# Nanobody design against holo-[acyl-carrier-protein] synthase

The target is holo-[acyl-carrier-protein] synthase from Bacteria.

Target sequence: MKVGTDIIQIDRIEKLIDRYGDTFKQRYLSKEEIAAAKKVETLAGYWAAKEAIAKAFGCGIGAQLAFHDIMIAKDSRGAPYFTLSDEALKTYTIHSASISISHDGGFAIAVAAIDFEAA

Starting nanobody, with residues numbered sequentially along the chain rather than by an antibody scheme: QVQLVESGGGLVQAGGSLRLSCAASGRTFIIQIMGWFRQAPGKEREFVAAIRWSSGSTYYADSVKGRFTISRDNAKNTVYLQMNSLKPEDTAVYYCAASSFFSSTNVEEPYAYWGQGTQVTVSS

Every structure and every verdict below comes from computation; nothing here has been tested in the laboratory.

## Trial 1: S100W

S100W was predicted to weaken binding, so the starting design remained the incumbent. S100 sits in the binder's CDR3, where its backbone hydrogen-bonded to the target's T83. The serine side chain itself had no listed role. With tryptophan there, the model could not place the residue with confidence. A large, mostly nonpolar side chain may suit this spot poorly, but the contacts do not show why.

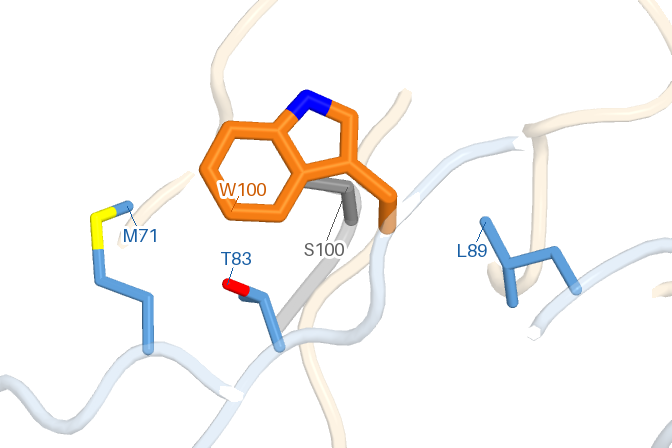
Close-up of S100W, with the old side chain in gray, the new one in orange and the target's M71, T83 and L89 in blue. Dashes in these pictures mark polar contacts in a single prediction; some don't hold up in repeat predictions, and the text doesn't count them.

## Trial 2: R27D/E109Q

The pair R27D/E109Q was predicted to be harmful and was not carried forward. In CDR1, the binder's R27 formed a salt bridge with the target's D86. In CDR3, E109 hydrogen-bonded to S76, both to its side chain and to its backbone, although it also sat near the like-charged D75. Neither new residue had a reliable modelled position. R27D probably hurt by setting a negative charge against D86, while E109Q removed a negative charge near D75. The two changes were made together, so their effects cannot be separated.

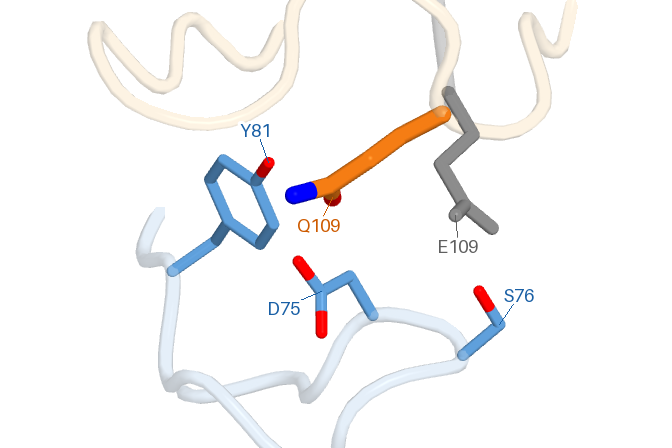
Close-up of E109Q laid onto the earlier design's pose, with the target's D75, S76 and Y81.

## Trial 3: S54D/F101H

Together, S54D/F101H was predicted to weaken binding, and the incumbent stayed unchanged. The binder's S54, in CDR2, only grazed the target's T93, I94 and H95. F101, in CDR3, had much more to lose: its ring lay against M71, Y81, F82 and T83. The model gave no dependable placement for either replacement. Histidine is more polar than phenylalanine, which may suit this largely nonpolar surface less well, but S54D could also have contributed.

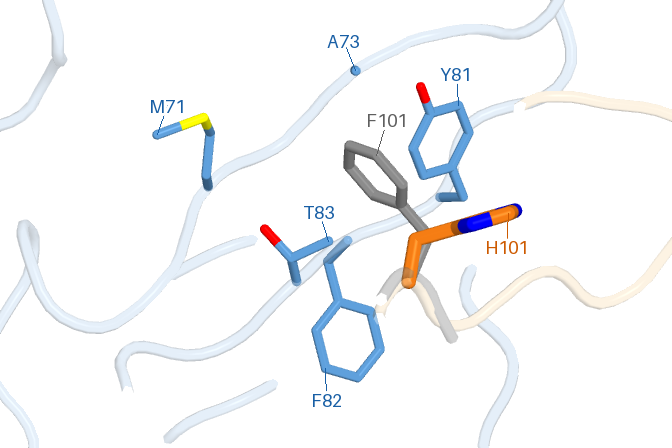
Close-up of F101H, with the target's M71, A73, Y81, F82 and T83.

## Trial 4: F102H

F102H was predicted to be harmful, leaving the starting design in place. F102 was the most deeply engaged residue of the binder's CDR3. Its side chain met the target's F82, T83, L84, L89, I94 and A97, and its backbone paired with that of F82. The histidine's position could not be modelled confidently. Since most of those target residues are nonpolar, the likely cost was replacing a greasy ring with a more polar one.

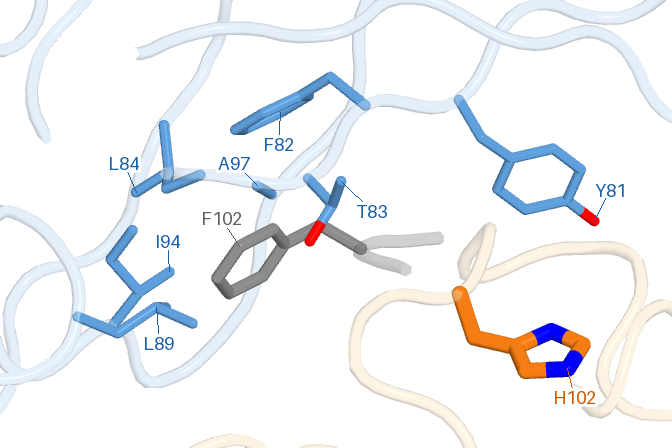
Close-up of F102H laid onto the earlier design's pose, with the target's Y81, F82, T83, L84, L89, I94 and A97.

## Trial 5: F29H

F29H was predicted to weaken binding, and the incumbent was kept. The binder's F29, in CDR1, rested against D86 and K90 on a helix of the target. Histidine keeps an aromatic ring but is smaller and more polar, and the model was unsure where it would go. The loss of nonpolar surface may explain the result.

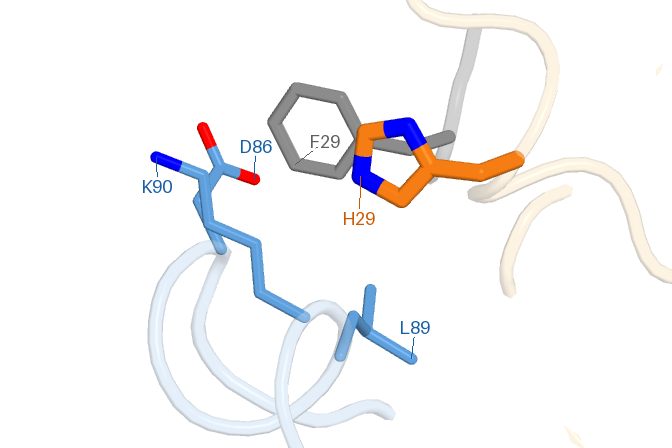
Close-up of F29H, with the target's D86, L89 and K90.

## Trial 6: F29K

F29K was predicted to be harmful, so F29 stayed. The same contacts with the target's D86 and K90 were at stake. Lysine could in principle attract D86, but it would also bring a positive charge towards K90. Its modelled placement was uncertain. As with histidine, a more polar side chain appeared to be a poor substitute for phenylalanine.

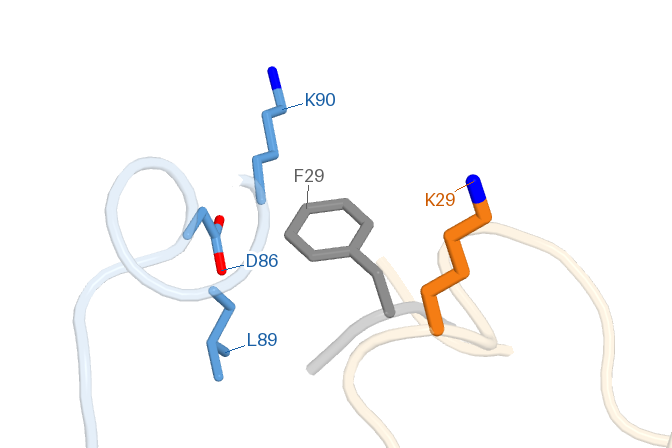
Close-up of F29K, with the target's D86, L89 and K90.

## Trial 7: I30N/F101I

The double mutation I30N/F101I was predicted to weaken binding and was dropped. The binder's I30, in CDR1, touched the target's L89, a nonpolar pairing that polar asparagine would be expected to serve less well. F101I kept a nonpolar side chain but gave up the aromatic ring facing M71, Y81, F82 and T83. Neither replacement settled into a confident position, and the trial does not show which one mattered more.

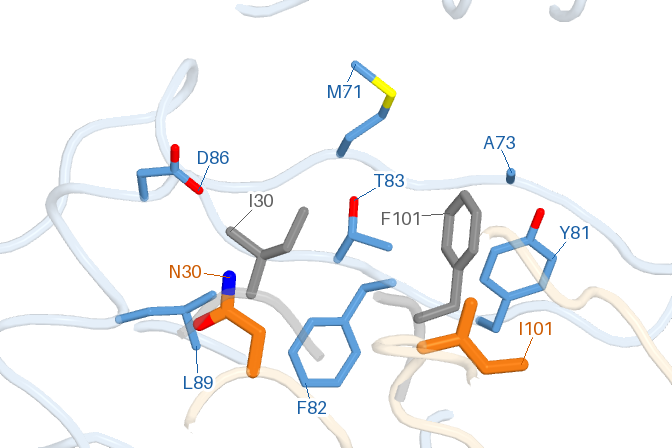
Close-up of I30N and F101I, with the target's M71, A73, Y81, F82, T83, D86 and L89.

## Trial 8: N106Y

N106Y was predicted to strengthen binding and became part of the new incumbent. The contacts do not explain why. The binder's N106, in CDR3, had hydrogen-bonded to the target's D75, whereas Y106 made no lasting contact with the target. Nearby, the binder's S104 also lost its hydrogen bond and its contact with the target's S98. The predicted gain therefore came despite fewer listed interactions in this part of the loop.

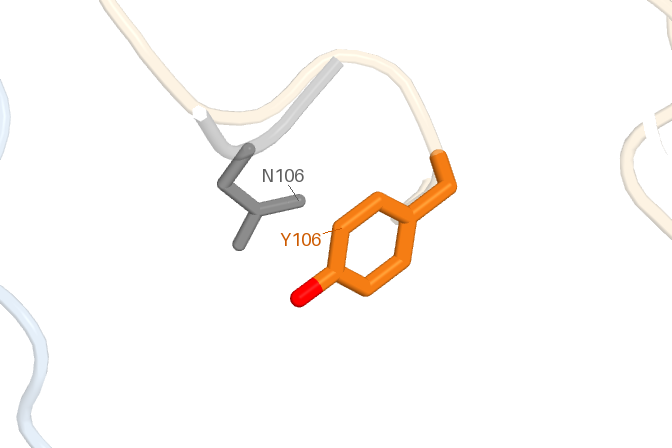
Close-up of N106Y, with the old binder laid onto the new pose and no target residue near enough to be drawn.

## Trial 9: S100L

S100L was predicted to be strongly harmful, and the incumbent with Y106 was retained. The binder's S100 still offered its backbone hydrogen bond to the target's T83. Leucine has a nonpolar side chain that cannot form hydrogen bonds, and its position was not modelled with confidence. That chemistry may fit poorly here, though the lost contact alone does not account for so large a drop.

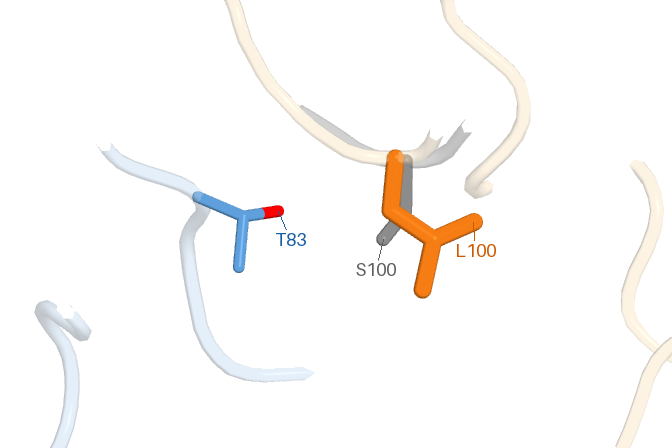
Close-up of S100L, with the target's T83.

## Trial 10: E109D

E109D was predicted to weaken binding greatly, so E109 stayed in the incumbent. In the binder's CDR3, this glutamate touched the target's D75 and hydrogen-bonded to both the side chain and backbone of S76. Aspartate carries the same charge on a shorter side chain, and the model could not position it reliably. The lost reach is a plausible reason, since the charge itself was unchanged.

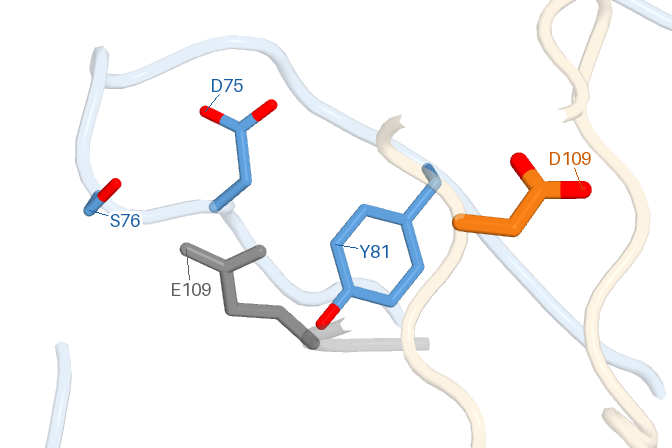
Close-up of E109D laid onto the earlier design's pose, with the target's D75, S76 and Y81.

## Trial 11: F29S

F29S was predicted to be severely harmful, and the incumbent kept its phenylalanine. The binder's F29 was still lying against the target's D86 and K90. Serine is small and polar, so it probably could not replace that broad contact, and no trustworthy placement emerged for it.

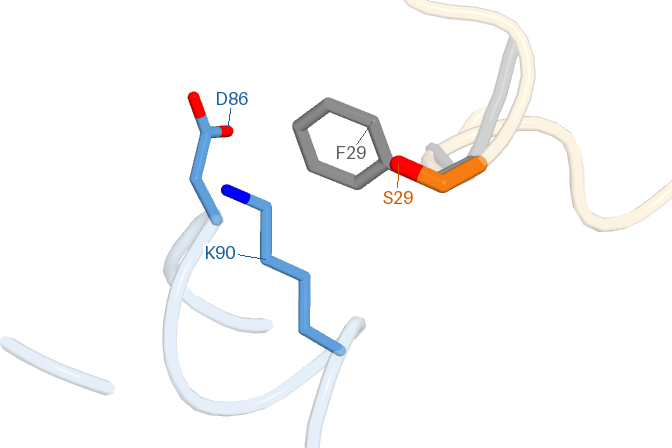
Close-up of F29S laid onto the earlier design's pose, with the target's D86 and K90.

## Trial 12: S54L/F102Q

The pair S54L/F102Q was predicted to weaken binding greatly, and neither mutation was kept. The binder's S54 made only slight contact with the target's T93, I94, H95 and E117. F102 remained buried among F82, T83, L84, L89, I94 and A97, with its backbone paired to F82. Both new residues lacked a confident position. Polar glutamine probably suited that nonpolar pocket badly, but a contribution from S54L cannot be excluded.

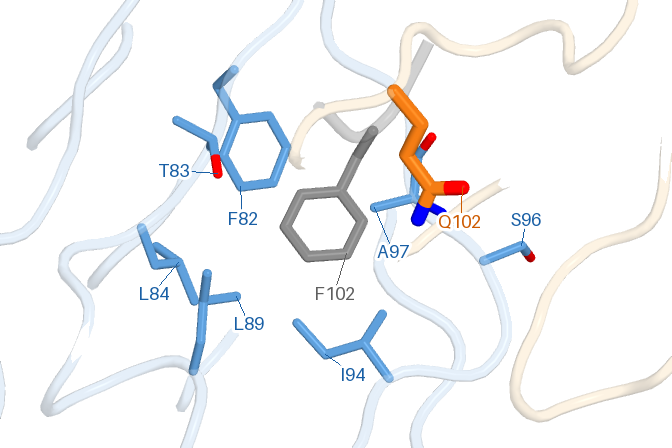
Close-up of F102Q laid onto the earlier design's pose, with the target's F82, T83, L84, L89, I94, S96 and A97.

## Trial 13: S100R

S100R was predicted to strengthen binding and joined N106Y in the new incumbent. The backbone hydrogen bond from binder position 100 to the target's T83 survived. The arginine side chain added a hydrogen bond and contact with T83, a hydrogen bond to the backbone of L84 and a salt bridge with D86. Its positive charge beside D86 is a likely source of the gain.

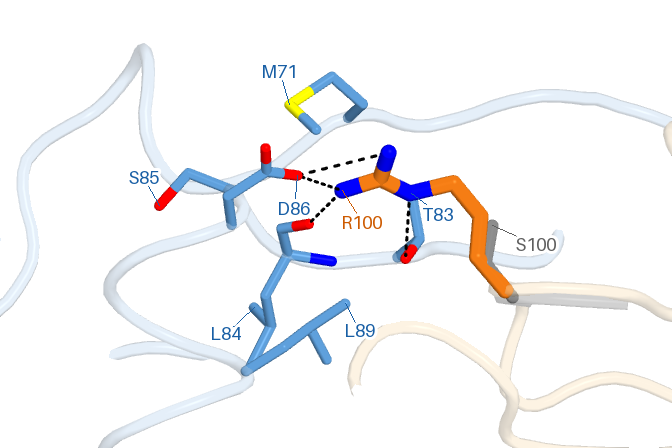
Close-up of S100R, with the target's M71, T83, L84, S85, D86 and L89.

## Trial 14: S54R/S55F

Together, S54R/S55F was predicted to be helpful, and both mutations entered the incumbent. In the binder's CDR2, R54 gained a hydrogen bond to the target's T93. S55 had met only H95, through its backbone and by contact; F55 instead spread over T93, I94, H95 and E117. The binder's unchanged R52 also began to touch H95 and S96 and hydrogen-bonded to the backbone of H95. F102 lost its backbone pairing with F82. The larger CDR2 contact probably outweighed that loss, but the two mutations were not tested apart.

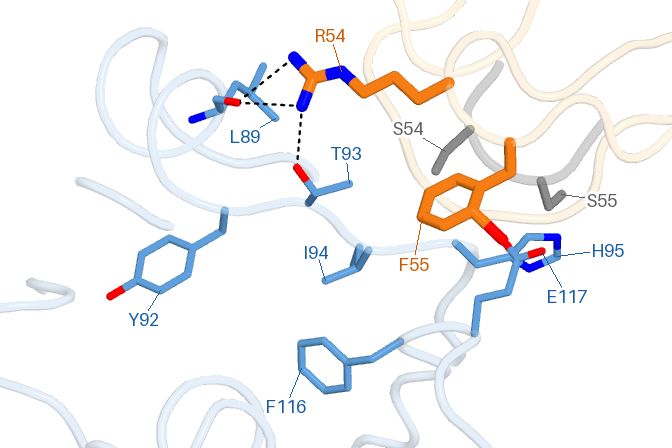
Close-up of S54R and S55F, with the target's L89, Y92, T93, I94, H95, F116 and E117.

## Trial 15: F29E/R100K

The pair F29E/R100K was predicted to be strongly harmful and was rejected. E29 lost the binder's steady contact with the target's D86 and K90. K100 kept the backbone hydrogen bond and contact with T83, but not the side-chain hydrogen bonds to T83 and the L84 backbone or the salt bridge with D86. Two backbone hydrogen bonds appeared, from F102 to F82 and from E109 to Y81, while F101 lost contact with A73. E29 would bring a negative charge towards D86, so both mutations may have contributed.

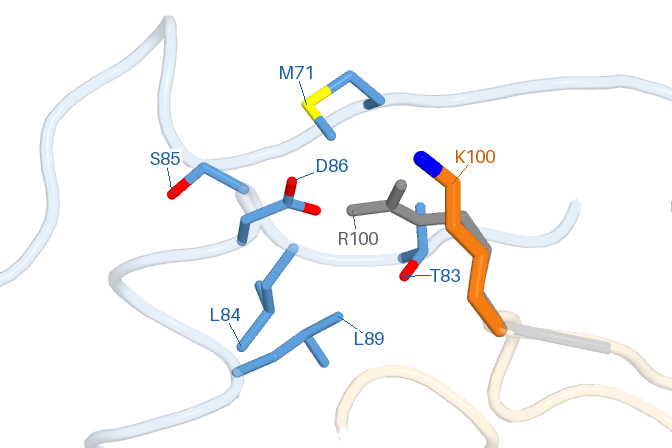
Close-up of R100K, with the target's M71, T83, L84, S85, D86 and L89.

## Trial 16: R52L

R52L was predicted to weaken binding, and R52 was retained. Leucine still touched the target's H95 but lost the arginine's hydrogen bond to that residue's backbone and its contact with S96. Elsewhere, the binder's F102 regained its backbone pairing with F82 while losing the one with A97 and its contact with S96. The loss of a polar, charged side chain at position 52 is the simplest explanation.

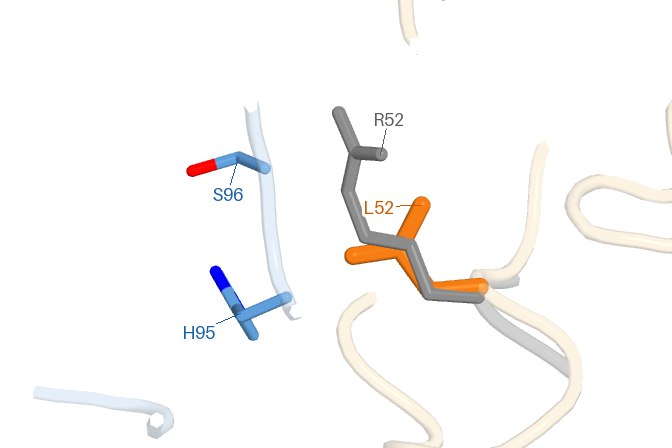
Close-up of R52L, with the target's H95 and S96.

## Trial 17: R52Y/F101Y

The double mutation R52Y/F101Y was predicted to be harmful, so the incumbent did not change. Y52 held no steady contact with the target, giving up the arginine's links to H95 and S96. Y101 kept Y81, F82 and T83 but lost A73. The binder's F55 also lost T93, I94 and E117, although F102 regained its backbone pairing with F82. The weakened CDR2 contact may account for the result, but F101Y cannot be cleared.

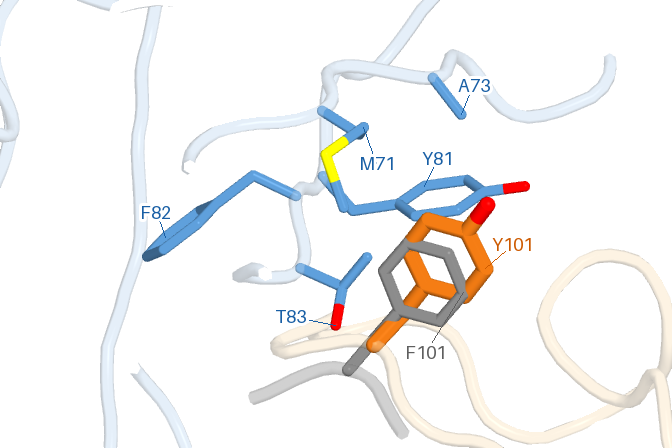
Close-up of F101Y, with the target's M71, A73, Y81, F82 and T83.

## The final design

The best design carried S54R/S55F/S100R/N106Y. It was predicted to bind far better than the starting nanobody, with a confidently modelled interface.

Final nanobody sequence: QVQLVESGGGLVQAGGSLRLSCAASGRTFIIQIMGWFRQAPGKEREFVAAIRWRFGSTYYADSVKGRFTISRDNAKNTVYLQMNSLKPEDTAVYYCAASRFFSSTYVEEPYAYWGQGTQVTVSS

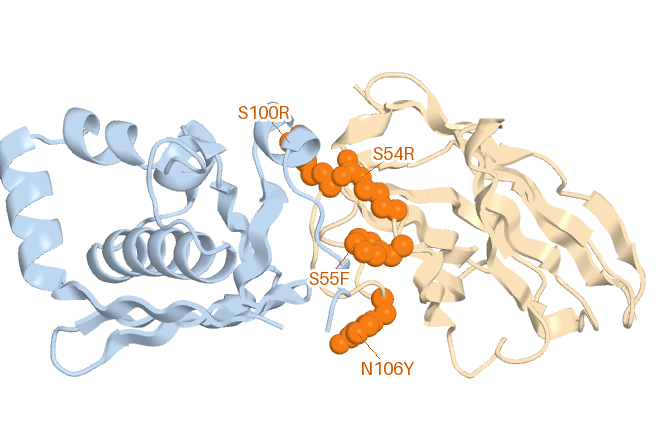
The whole final complex, with the target in pale blue, the binder in pale orange and the side chains that differ from the start as orange spheres.

## What this target wants from a binder

The predictions favor a nonpolar, aromatic core in CDR3. F102 fills a pocket lined by the target's F82, L84, L89 and I94; histidine was predicted to be harmful there, as was glutamine when paired with S54L. F101 covers A73, Y81, F82 and T83. Histidine, isoleucine and tyrosine all appeared in losing trials at that position, but always beside another mutation, so the case for phenylalanine is suggestive rather than isolated.

Around the target's D86, the predictions favor positive charge from the binder. R100 reaches D86, T83 and L84, whereas tryptophan and leucine at that position were predicted to be harmful. Lysine lost several of arginine's contacts, though it was tried only with F29E. R27 also pairs with D86, and reversing its charge is best avoided, with the caution that R27D was tested only alongside E109Q. F29 should stay a large nonpolar aromatic: histidine, lysine and serine each lost on their own. I30 suits L89, but its only replacement, asparagine, came with F101I.

In CDR2, the predictions favor arginine at 52 to engage H95 and S96, and the combination of R54 and F55 to cover T93, I94, H95 and E117. The separate value of R54 and F55 is unknown.

At the far end of CDR3, E109 should keep its full length to reach S76, since the shorter aspartate was predicted to be strongly harmful; glutamine remains unresolved because it was paired with R27D. Y106 is favored too, but without a contact that explains it, so it is a weaker guide to general design.